Design review of a minibinder for the copper chaperone PCu(A)C

The target is the copper chaperone PCu(A)C from an Anaerolineae bacterium.

Target sequence: MKRYVVLILLTALSMSACTPKEGIEVRDAWMNPVSRGNNGAVYLVIHNYNETDDTVIGASSALADVVELHRSTMVNDVVQMQLLESVPLPAGETVEFTPGNLHITLNNLKQALQIGETFNVTLHFQNSADVTVSVEVHTGTDHSDH

Starting binder sequence: SDNDFRFEYEISPDQIPLSEVEGFIRLFRAMLQLLRAQGLPEDEDRIRRIERLLRVFEEVRARILARQ

Here is the predicted structure of the unmutated complex.
Amino acid sequence: MKRYVVLILLTALSMSACTPKEGIEVRDAWMNPVSRGNNGAVYLVIHNYNETDDTVIGASSALADVVELHRSTMVNDVVQMQLLESVPLPAGETVEFTPGNLHITLNNLKQALQIGETFNVTLHFQNSADVTVSVEVHTGTDHSDH
Amino acid sequence: SDNDFRFEYEISPDQIPLSEVEGFIRLFRAMLQLLRAQGLPEDEDRIRRIERLLRVFEEVRARILARQ
Repeated sequence: MKRYVVLILLTALSMSACTPKEGIEVRDAWMNPVSRGNNGAVYLVIHNYNETDDTVIGASSALADVVELHRSTMVNDVVQMQLLESVPLPAGETVEFTPGNLHITLNNLKQALQIGETFNVTLHFQNSADVTVSVEVHTGTDHSDH
Repeated sequence: SDNDFRFEYEISPDQIPLSEVEGFIRLFRAMLQLLRAQGLPEDEDRIRRIERLLRVFEEVRARILARQ
């Protein structure tokens, strides 16, 4: 009397069917250490998962009364540092705020910020709800230096 | 304008974050190191222009640090 048990191992091939995300994602927010009363530059990455264009129209933080969107550029040995009223976020695209380019400037910080500290920045959008992120204070060259 | 390097900005120098100033100083020093190592006569004017940029940014840095 023999019984053959055929064990069919259904390996569930979990197809990574990523559900489409929606909304604005802000990640990797950081700033160099800054003394009280000086200006800080916040760097971060924004991805617009929506199918419609959006725009960053400002930012705010409890640690500074004036928060601005700035861009640094160097083209043909000319350095420009510009105040931006807004930053476009095309549908489905990533916009990076990086040293020597786009950044959020915290003017006249109310307190010193040292390596290992964190604080909040809120981003304001034309067509989306505010996004609040935690900014990590560290040396950014550790992550983006090539 | 002339052949000199220039920088310009729509914001006050007092509003420039220290990290941006120091980033450009590092860039200018790296550019100078490369150009000086090549030692080409046609680069002498560019070297002088970058040296002026470096001096201006070092002065901005010094102003920022003096406010502490």

All structures and changes in binding described here are computed predictions, and none has been checked by experiment.

The first variant makes two swaps in a binder loop, p.Ile11Gln and p.Ser12Asn. Ile11 rests against the target's His70, Met81 and Leu83, while Ser12 has no steady contact. Predicted binding is weaker than for the starting design. Neither new residue holds the target, and the binder's Glu8 loses its hydrogen bonds to target Val79 and Gln80. A polar amide probably suits this largely hydrophobic patch less well than isoleucine.

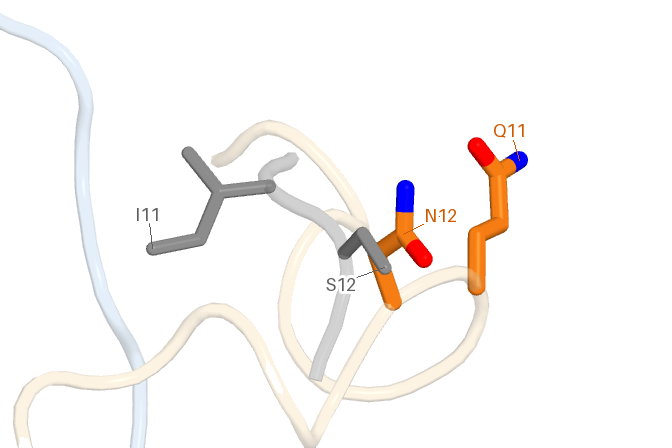
Swaps p.Ile11Gln and p.Ser12Asn, with no target residue near enough to draw; close-ups show old side chains in gray, new ones in orange and target residues in blue. In every panel, a dashed line is a polar contact in that particular model; the text goes by what most predictions agree on, which may be fewer bonds.

Next, p.Gln15Tyr changes a loop residue whose backbone hydrogen-bonds to target Asn39, and p.Ile64Tyr changes a second-helix residue that grazes target Asn38. The result is a large predicted loss. Tyr15 keeps the backbone bond and Tyr64 leans on Asn38, but the binder's Asp14 and Glu8 lose bonds to target Asn39 and Met81, respectively. The added bulk may push the binder out of position.

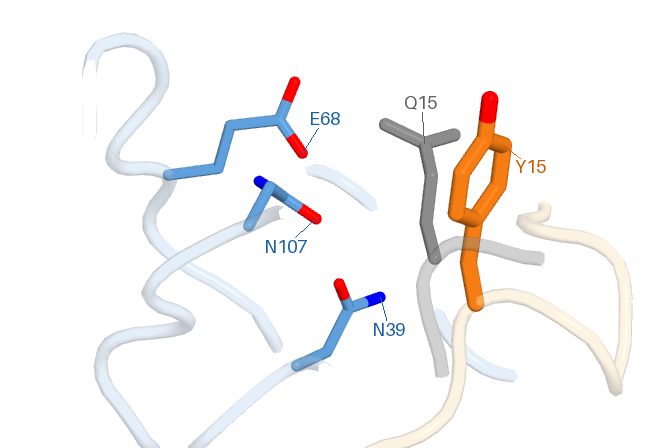
Swap p.Gln15Tyr beside target Asn39, Glu68 and Asn107.

The swaps p.Phe28Glu and p.Phe57Tyr alter one ring on each helix. Phe28 covers the target's Met74 and Val79, and Phe57 covers its Val79 and Met81. This variant is predicted to bind far worse, and it cannot be placed reliably on the target. Burying a charge or a hydroxyl among these nonpolar side chains is probably costly, though either swap could be responsible.

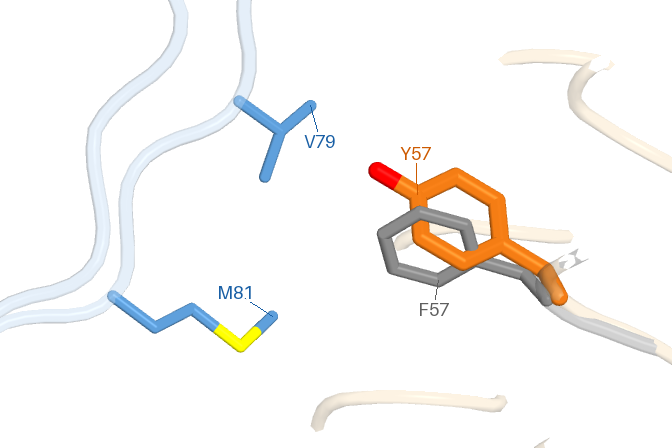
Swap p.Phe57Tyr, laid onto the earlier pose, with target Val79 and Met81.

Near the binder's N-terminus come p.Phe5Lys and p.Arg6Ile. Phe5 lies against target Asp77, and Arg6 brushes Asp77, Val78 and Val79. Predicted binding is much weaker. No dependable bound structure emerges, so the cause is uncertain, but offering a lysine near the target's aspartate is not enough to make this pair work.

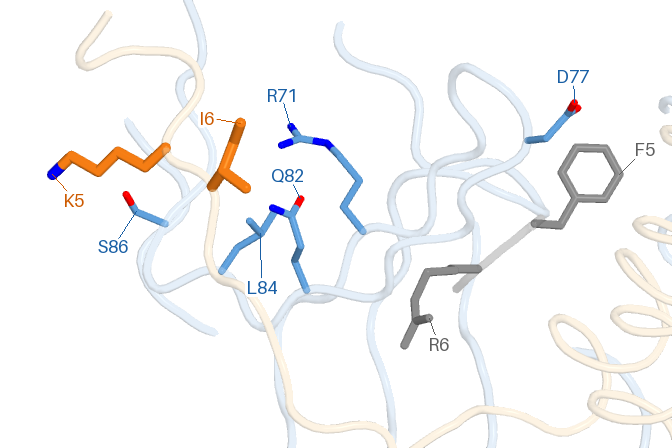
Swaps p.Phe5Lys and p.Arg6Ile, laid onto the earlier pose, with target residues including Arg71, Asp77 and Gln82.

Another variant pairs p.Glu10Asp with p.Phe24Val. Glu10, just past the binder's strand, bonds backbone to backbone with target Met81 and touches Gln82. Phe24, on the first helix, sits over the target's Ser72, Val79 and Met81. The pair gives a predicted loss. Asp10 keeps the old contacts, whereas Val24 reaches only target Met74, and the binder's Phe28 slips off Val79. Valine is probably too small to fill the ring's place.

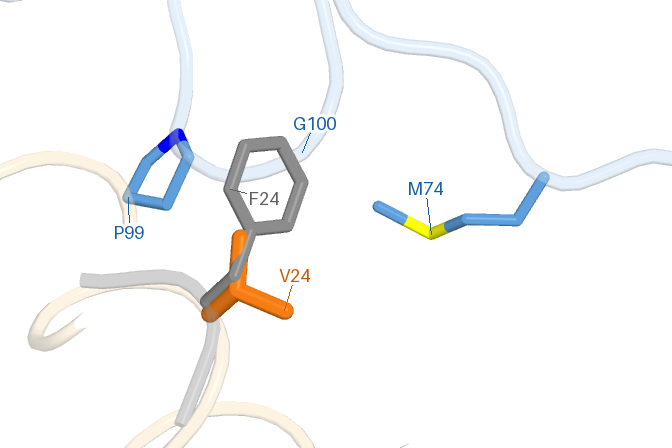
Swap p.Phe24Val with target Met74, Pro99 and Gly100.

With p.Phe7Tyr and p.Leu53Ser, the affected residues are a strand phenylalanine resting on target Val79 and a second-helix leucine that skims target Met74 and Asp77. Predicted binding is about the same. Tyr7 has no steady contact and the binder's Glu8 loses its hydrogen bonds to the target strand, but Ser53 bonds to the backbone of Asp77 and binder Phe24 gains contacts. These changes may offset each other.

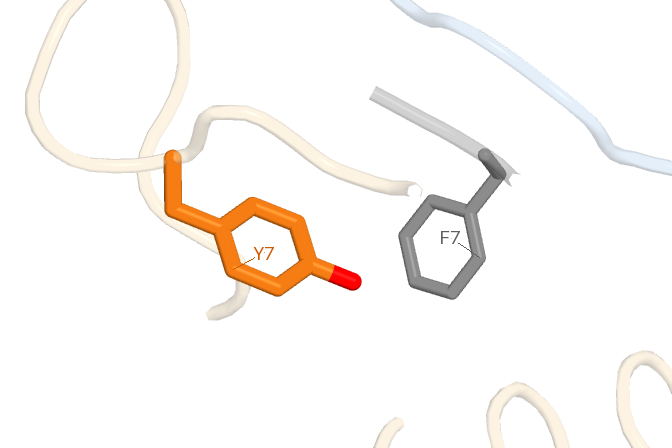
Swap p.Phe7Tyr, with no target residue near enough to draw.

The swap p.Glu10Asp returns, now with p.Tyr9Ala. Tyr9 is a strand residue lying against target Met81, the partner of Glu10's backbone. This variant is predicted to bind better and becomes the best design so far, carrying both swaps forward. Ala9 only grazes Met81, Asp10 keeps the backbone bond, and binder Phe24 now also reaches target Gly100. Removing the tyrosine may let the binder settle more closely, although neither swap is tested alone.

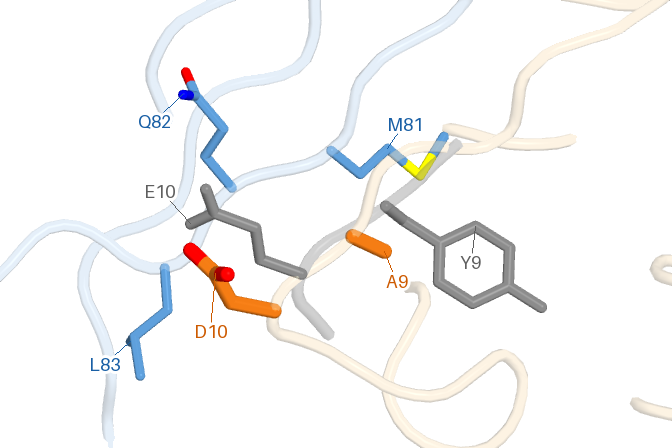
Swaps p.Tyr9Ala and p.Glu10Asp along target Met81, Gln82 and Leu83.

On this new background, p.Glu8Leu replaces a strand residue backbone-bonded to target Met81, and p.Ile50Tyr replaces a second-helix residue at the fringe of target Asp77. A large predicted loss follows. Tyr50 meets target Met74 and hydrogen-bonds to Asp77, but Leu8 loses the backbone bond and binder Met31 leaves Met74. The new contacts apparently cannot make up for the disturbed strand pairing and packing.

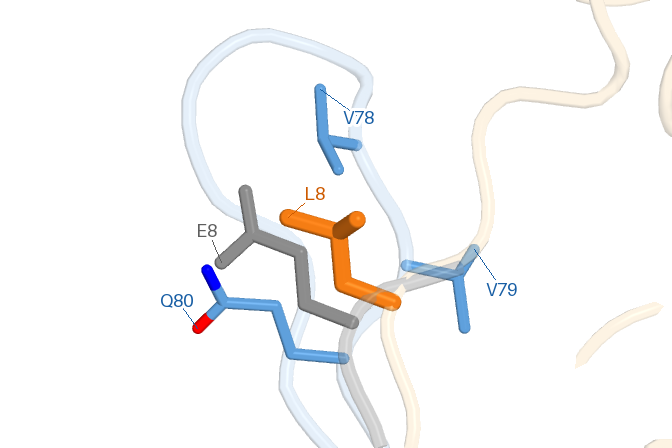
Swap p.Glu8Leu beside target Val78, Val79 and Gln80.

The next swaps are p.Phe7Lys and p.Arg46Phe. In the best design so far, Phe7 touches target Met81, and Arg46 on the second helix forms a salt bridge with target Asp77. Predicted binding is far weaker, and no trustworthy placement is found. Putting a charge beside methionine and removing the aspartate's partner are both plausible causes.

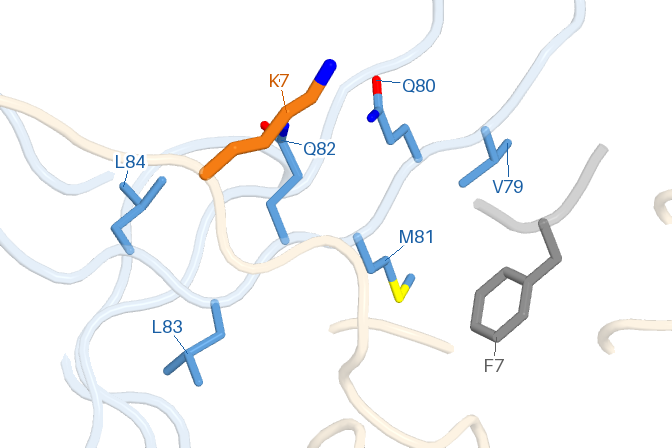
Swap p.Phe7Lys, laid onto the earlier pose, with the target stretch from Val79 to Leu84.

In p.Pro13Leu and p.Ile50Leu, the loop proline has no steady target contact and the isoleucine only skims target Asp77. There is essentially no predicted change, and the swaps are not kept. Neither leucine engages the target, and binder Arg6 loses its contact with target Val78. Both positions seem peripheral enough to accept leucine.

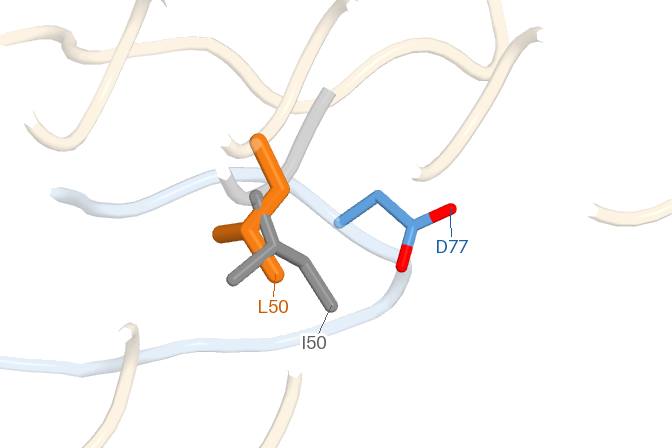
Swap p.Ile50Leu near target Asp77.

The following variant combines p.Asp10Met with p.Glu20His. Asp10 has its backbone bond to target Met81. Glu20, on the first helix, hydrogen-bonds to the target's Tyr43, Ser72 and Gly100 backbone, and lies against its His103. The variant is predicted to bind much worse and has no reliable bound arrangement. Histidine probably cannot reproduce a network built around a carboxylate, though Met10 may contribute.

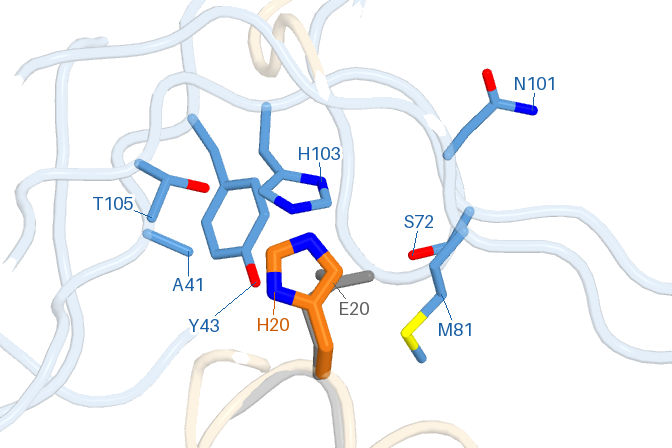
Swap p.Glu20His, laid onto the earlier pose, with target residues including Tyr43, Ser72 and His103.

The swaps p.Ala9Val and p.Ile11Pro affect the residue grazing target Met81 and the one covering target His70, Met81 and Leu83. They bring a large predicted loss. Val9 makes only glancing contact, Pro11 retains just Met81, and binder Asp14 loses its bond to target Asn39. Like glutamine earlier, proline fails to cover the patch, and its rigid backbone may also distort the loop.

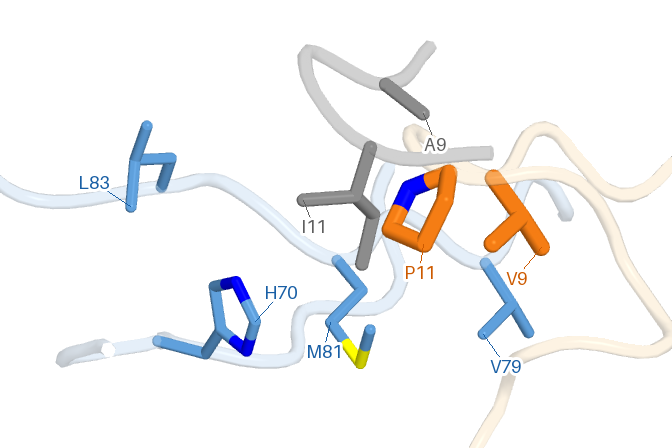
Swaps p.Ala9Val and p.Ile11Pro with target His70, Val79, Met81 and Leu83.

Aromatic rings enter with p.Asp10Tyr and p.Glu20Phe, replacing the residue bonded to target Met81 and the glutamate bonded to target Tyr43, Ser72 and Gly100. Predicted binding is far weaker, with no credible position for the binder. A phenylalanine side chain cannot accept these hydrogen bonds, which probably matters, but the effect of Tyr10 cannot be separated out.

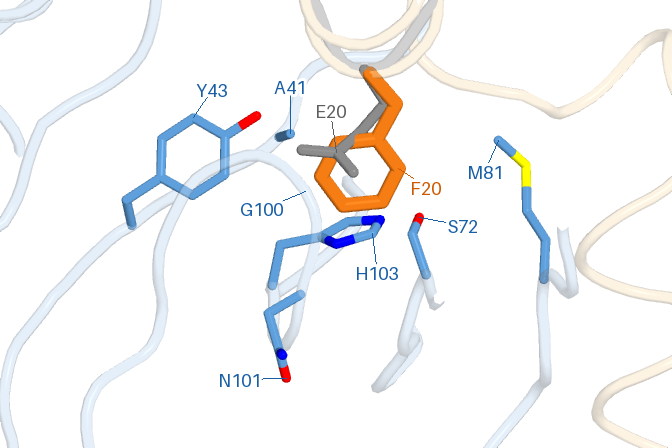
Swap p.Glu20Phe, laid onto the earlier pose, with target residues including Tyr43, Ser72, Gly100 and His103.

Then p.Gln15Asn shortens the loop residue backbone-bonded to target Asn39, while p.Ile50Leu again changes the residue at the edge of target Asp77. Predicted binding holds about level, and the best design so far stands. Asn15 loses the bond and only brushes the target's Asn39, His70, Thr105 and Asn107, and Leu50 makes no steady contact. That particular bond therefore seems dispensable.

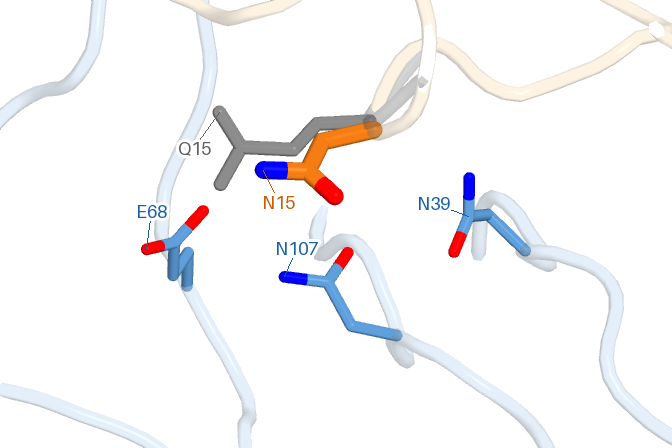
Swap p.Gln15Asn with target Asn39, Glu68 and Asn107.

On the first helix, p.Leu27Arg and p.Met31Arg replace residues facing target Met74, which Leu27 touches lightly and Met31 more fully. The variant is predicted to bind worse. Arg27 only skims Met74 and Gly100 on the target, and Arg31 leaves Met74 for a marginal contact with Asp77. The methionine appears to prefer nonpolar cover to charged neighbours.

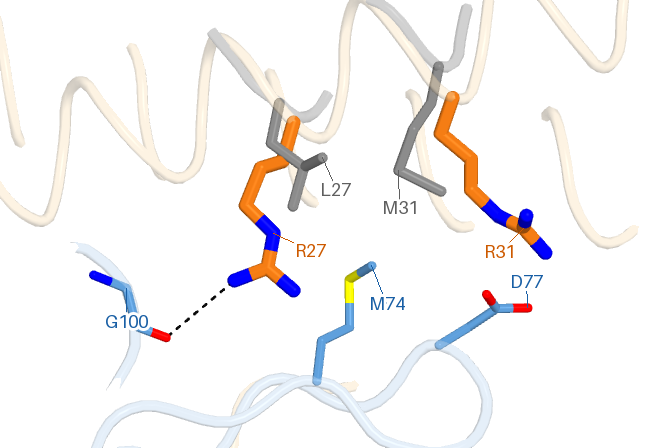
Swaps p.Leu27Arg and p.Met31Arg with target Met74, Asp77 and Gly100.

The pair p.Gln15Arg and p.Glu20Ala changes the residue backbone-bonded to target Asn39 and trims away the carboxylate held by target Tyr43, Ser72 and Gly100. The predicted loss is large, and the complex cannot be modelled with confidence. Histidine, phenylalanine and alanine at position 20 all share this result, which points to the missing glutamate, although each comes with a second swap.

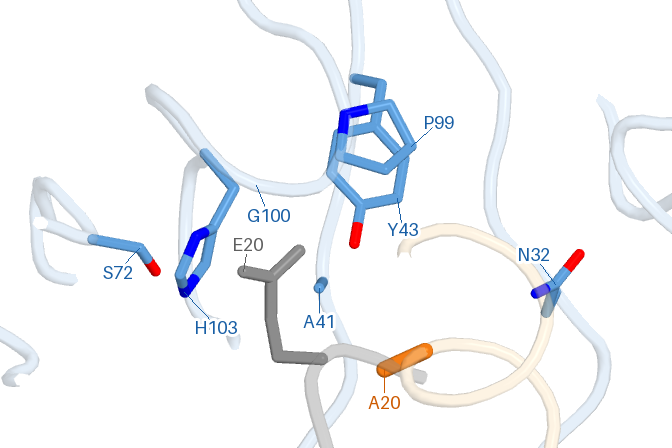
Swap p.Glu20Ala, laid onto the earlier pose, with target residues including Tyr43, Ser72, Gly100 and His103.

Two residues without steady target contacts change next, through p.Ser12Arg in the loop and p.Gly23Tyr on the first helix. Predicted binding is stronger, and both swaps join the best design so far. Arg12 stays clear of the target, while Tyr23 lies across its Pro99 and Gly100. Aromatic rings sit well against proline and exposed backbone, so the tyrosine is the likelier contributor, and replacing glycine may also steady the helix.

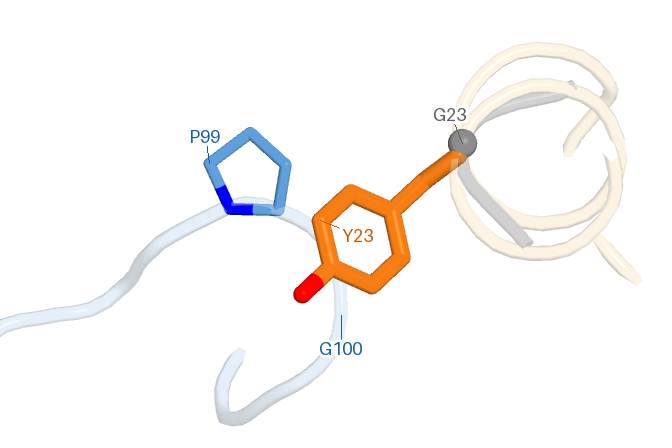
Swap p.Gly23Tyr against target Pro99 and Gly100.

Now p.Pro13Leu is tried with p.Val56Phe on the second helix. Neither old residue has a steady hold on the target. The outcome is a predicted gain, so both swaps are carried forward. The new side chains make no steady target contact either, but binder Glu8 gains a hydrogen bond to target Gln80, and binder Gln15 gains one to target Glu68. The effect is presumably indirect, and the contacts do not show how it arises.

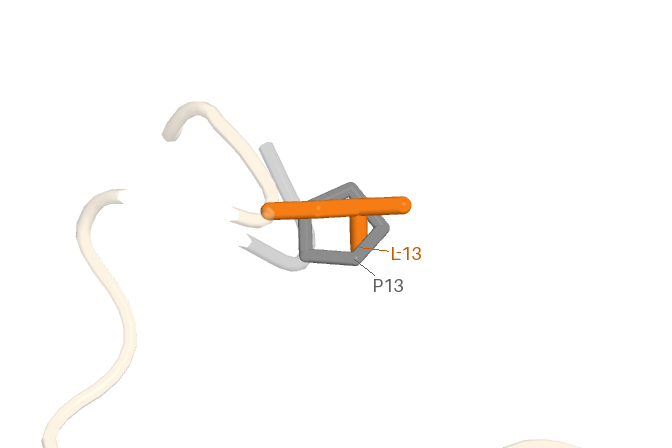
Swap p.Pro13Leu, with no target residue near enough to draw.

Another variant carries p.Asp10Leu and p.Ile50Asn. By now Asp10 bonds to the backbones of target Met81 and Leu83 and touches Gln82, while Ile50 still skims target Asp77. Predicted binding is weaker. Leu10 loses those bonds and only grazes the target's Gln80 and Met81, Asn50 adds little, and binder Arg46 fits less closely against Asp77. A short polar side chain at position 10 probably helps secure the end of the strand pairing.

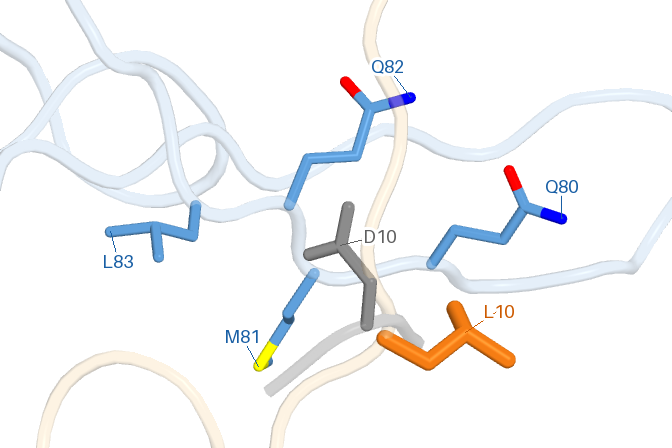
Swap p.Asp10Leu along target Gln80, Met81, Gln82 and Leu83.

The best design overall carries p.Tyr9Ala, p.Glu10Asp, p.Ser12Arg, p.Pro13Leu, p.Gly23Tyr and p.Val56Phe. It is predicted to bind far better than the starting design, with a confidently modelled interface.

Final binder sequence: SDNDFRFEADIRLDQIPLSEVEYFIRLFRAMLQLLRAQGLPEDEDRIRRIERLLRFFEEVRARILARQ

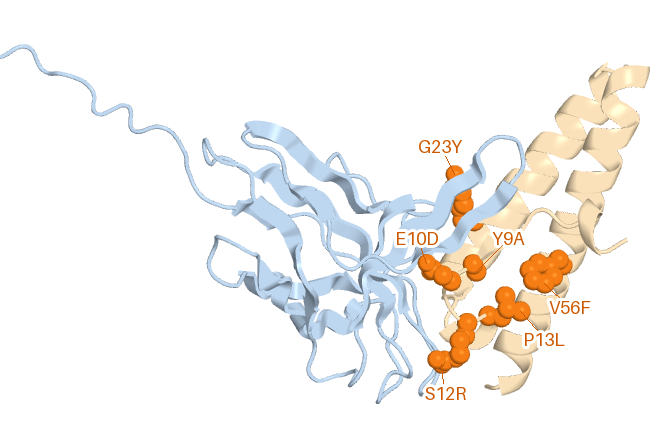
The final complex, with the target in pale blue, the binder in pale orange and side chains that differ from the start as orange spheres.

For this target, the predictions favor a binder that pairs with the strand containing Val79 and Met81, here through the backbones of binder Arg6, Glu8 and Asp10. They favor keeping acidic side chains at positions 8 and 10, with a small residue between them. Around that pairing, the target's Met74, Val79 and Met81 call for nonpolar cover, supplied by binder Phe7, Ile16, Phe24, Leu27, Phe28, Met31 and Phe57. Binder Ile11 extends the cover to target His70 and Leu83.

The clearest polar preference is for glutamate at binder position 20, facing the target's Tyr43, Ser72 and Gly100 backbone. The best design also sets Arg46 against target Asp77 and an aromatic ring at position 23 over target Pro99 and Gly100.

The predictions argue against placing charges on the hydrophobic face, shrinking binder Phe24, putting glutamine or proline at position 11, and replacing Glu20. Large side chains at position 15, and tyrosine at 50 or 64, also appear only in variants predicted to bind worse. Because every variant carries two swaps, these preferences for single positions remain inferences.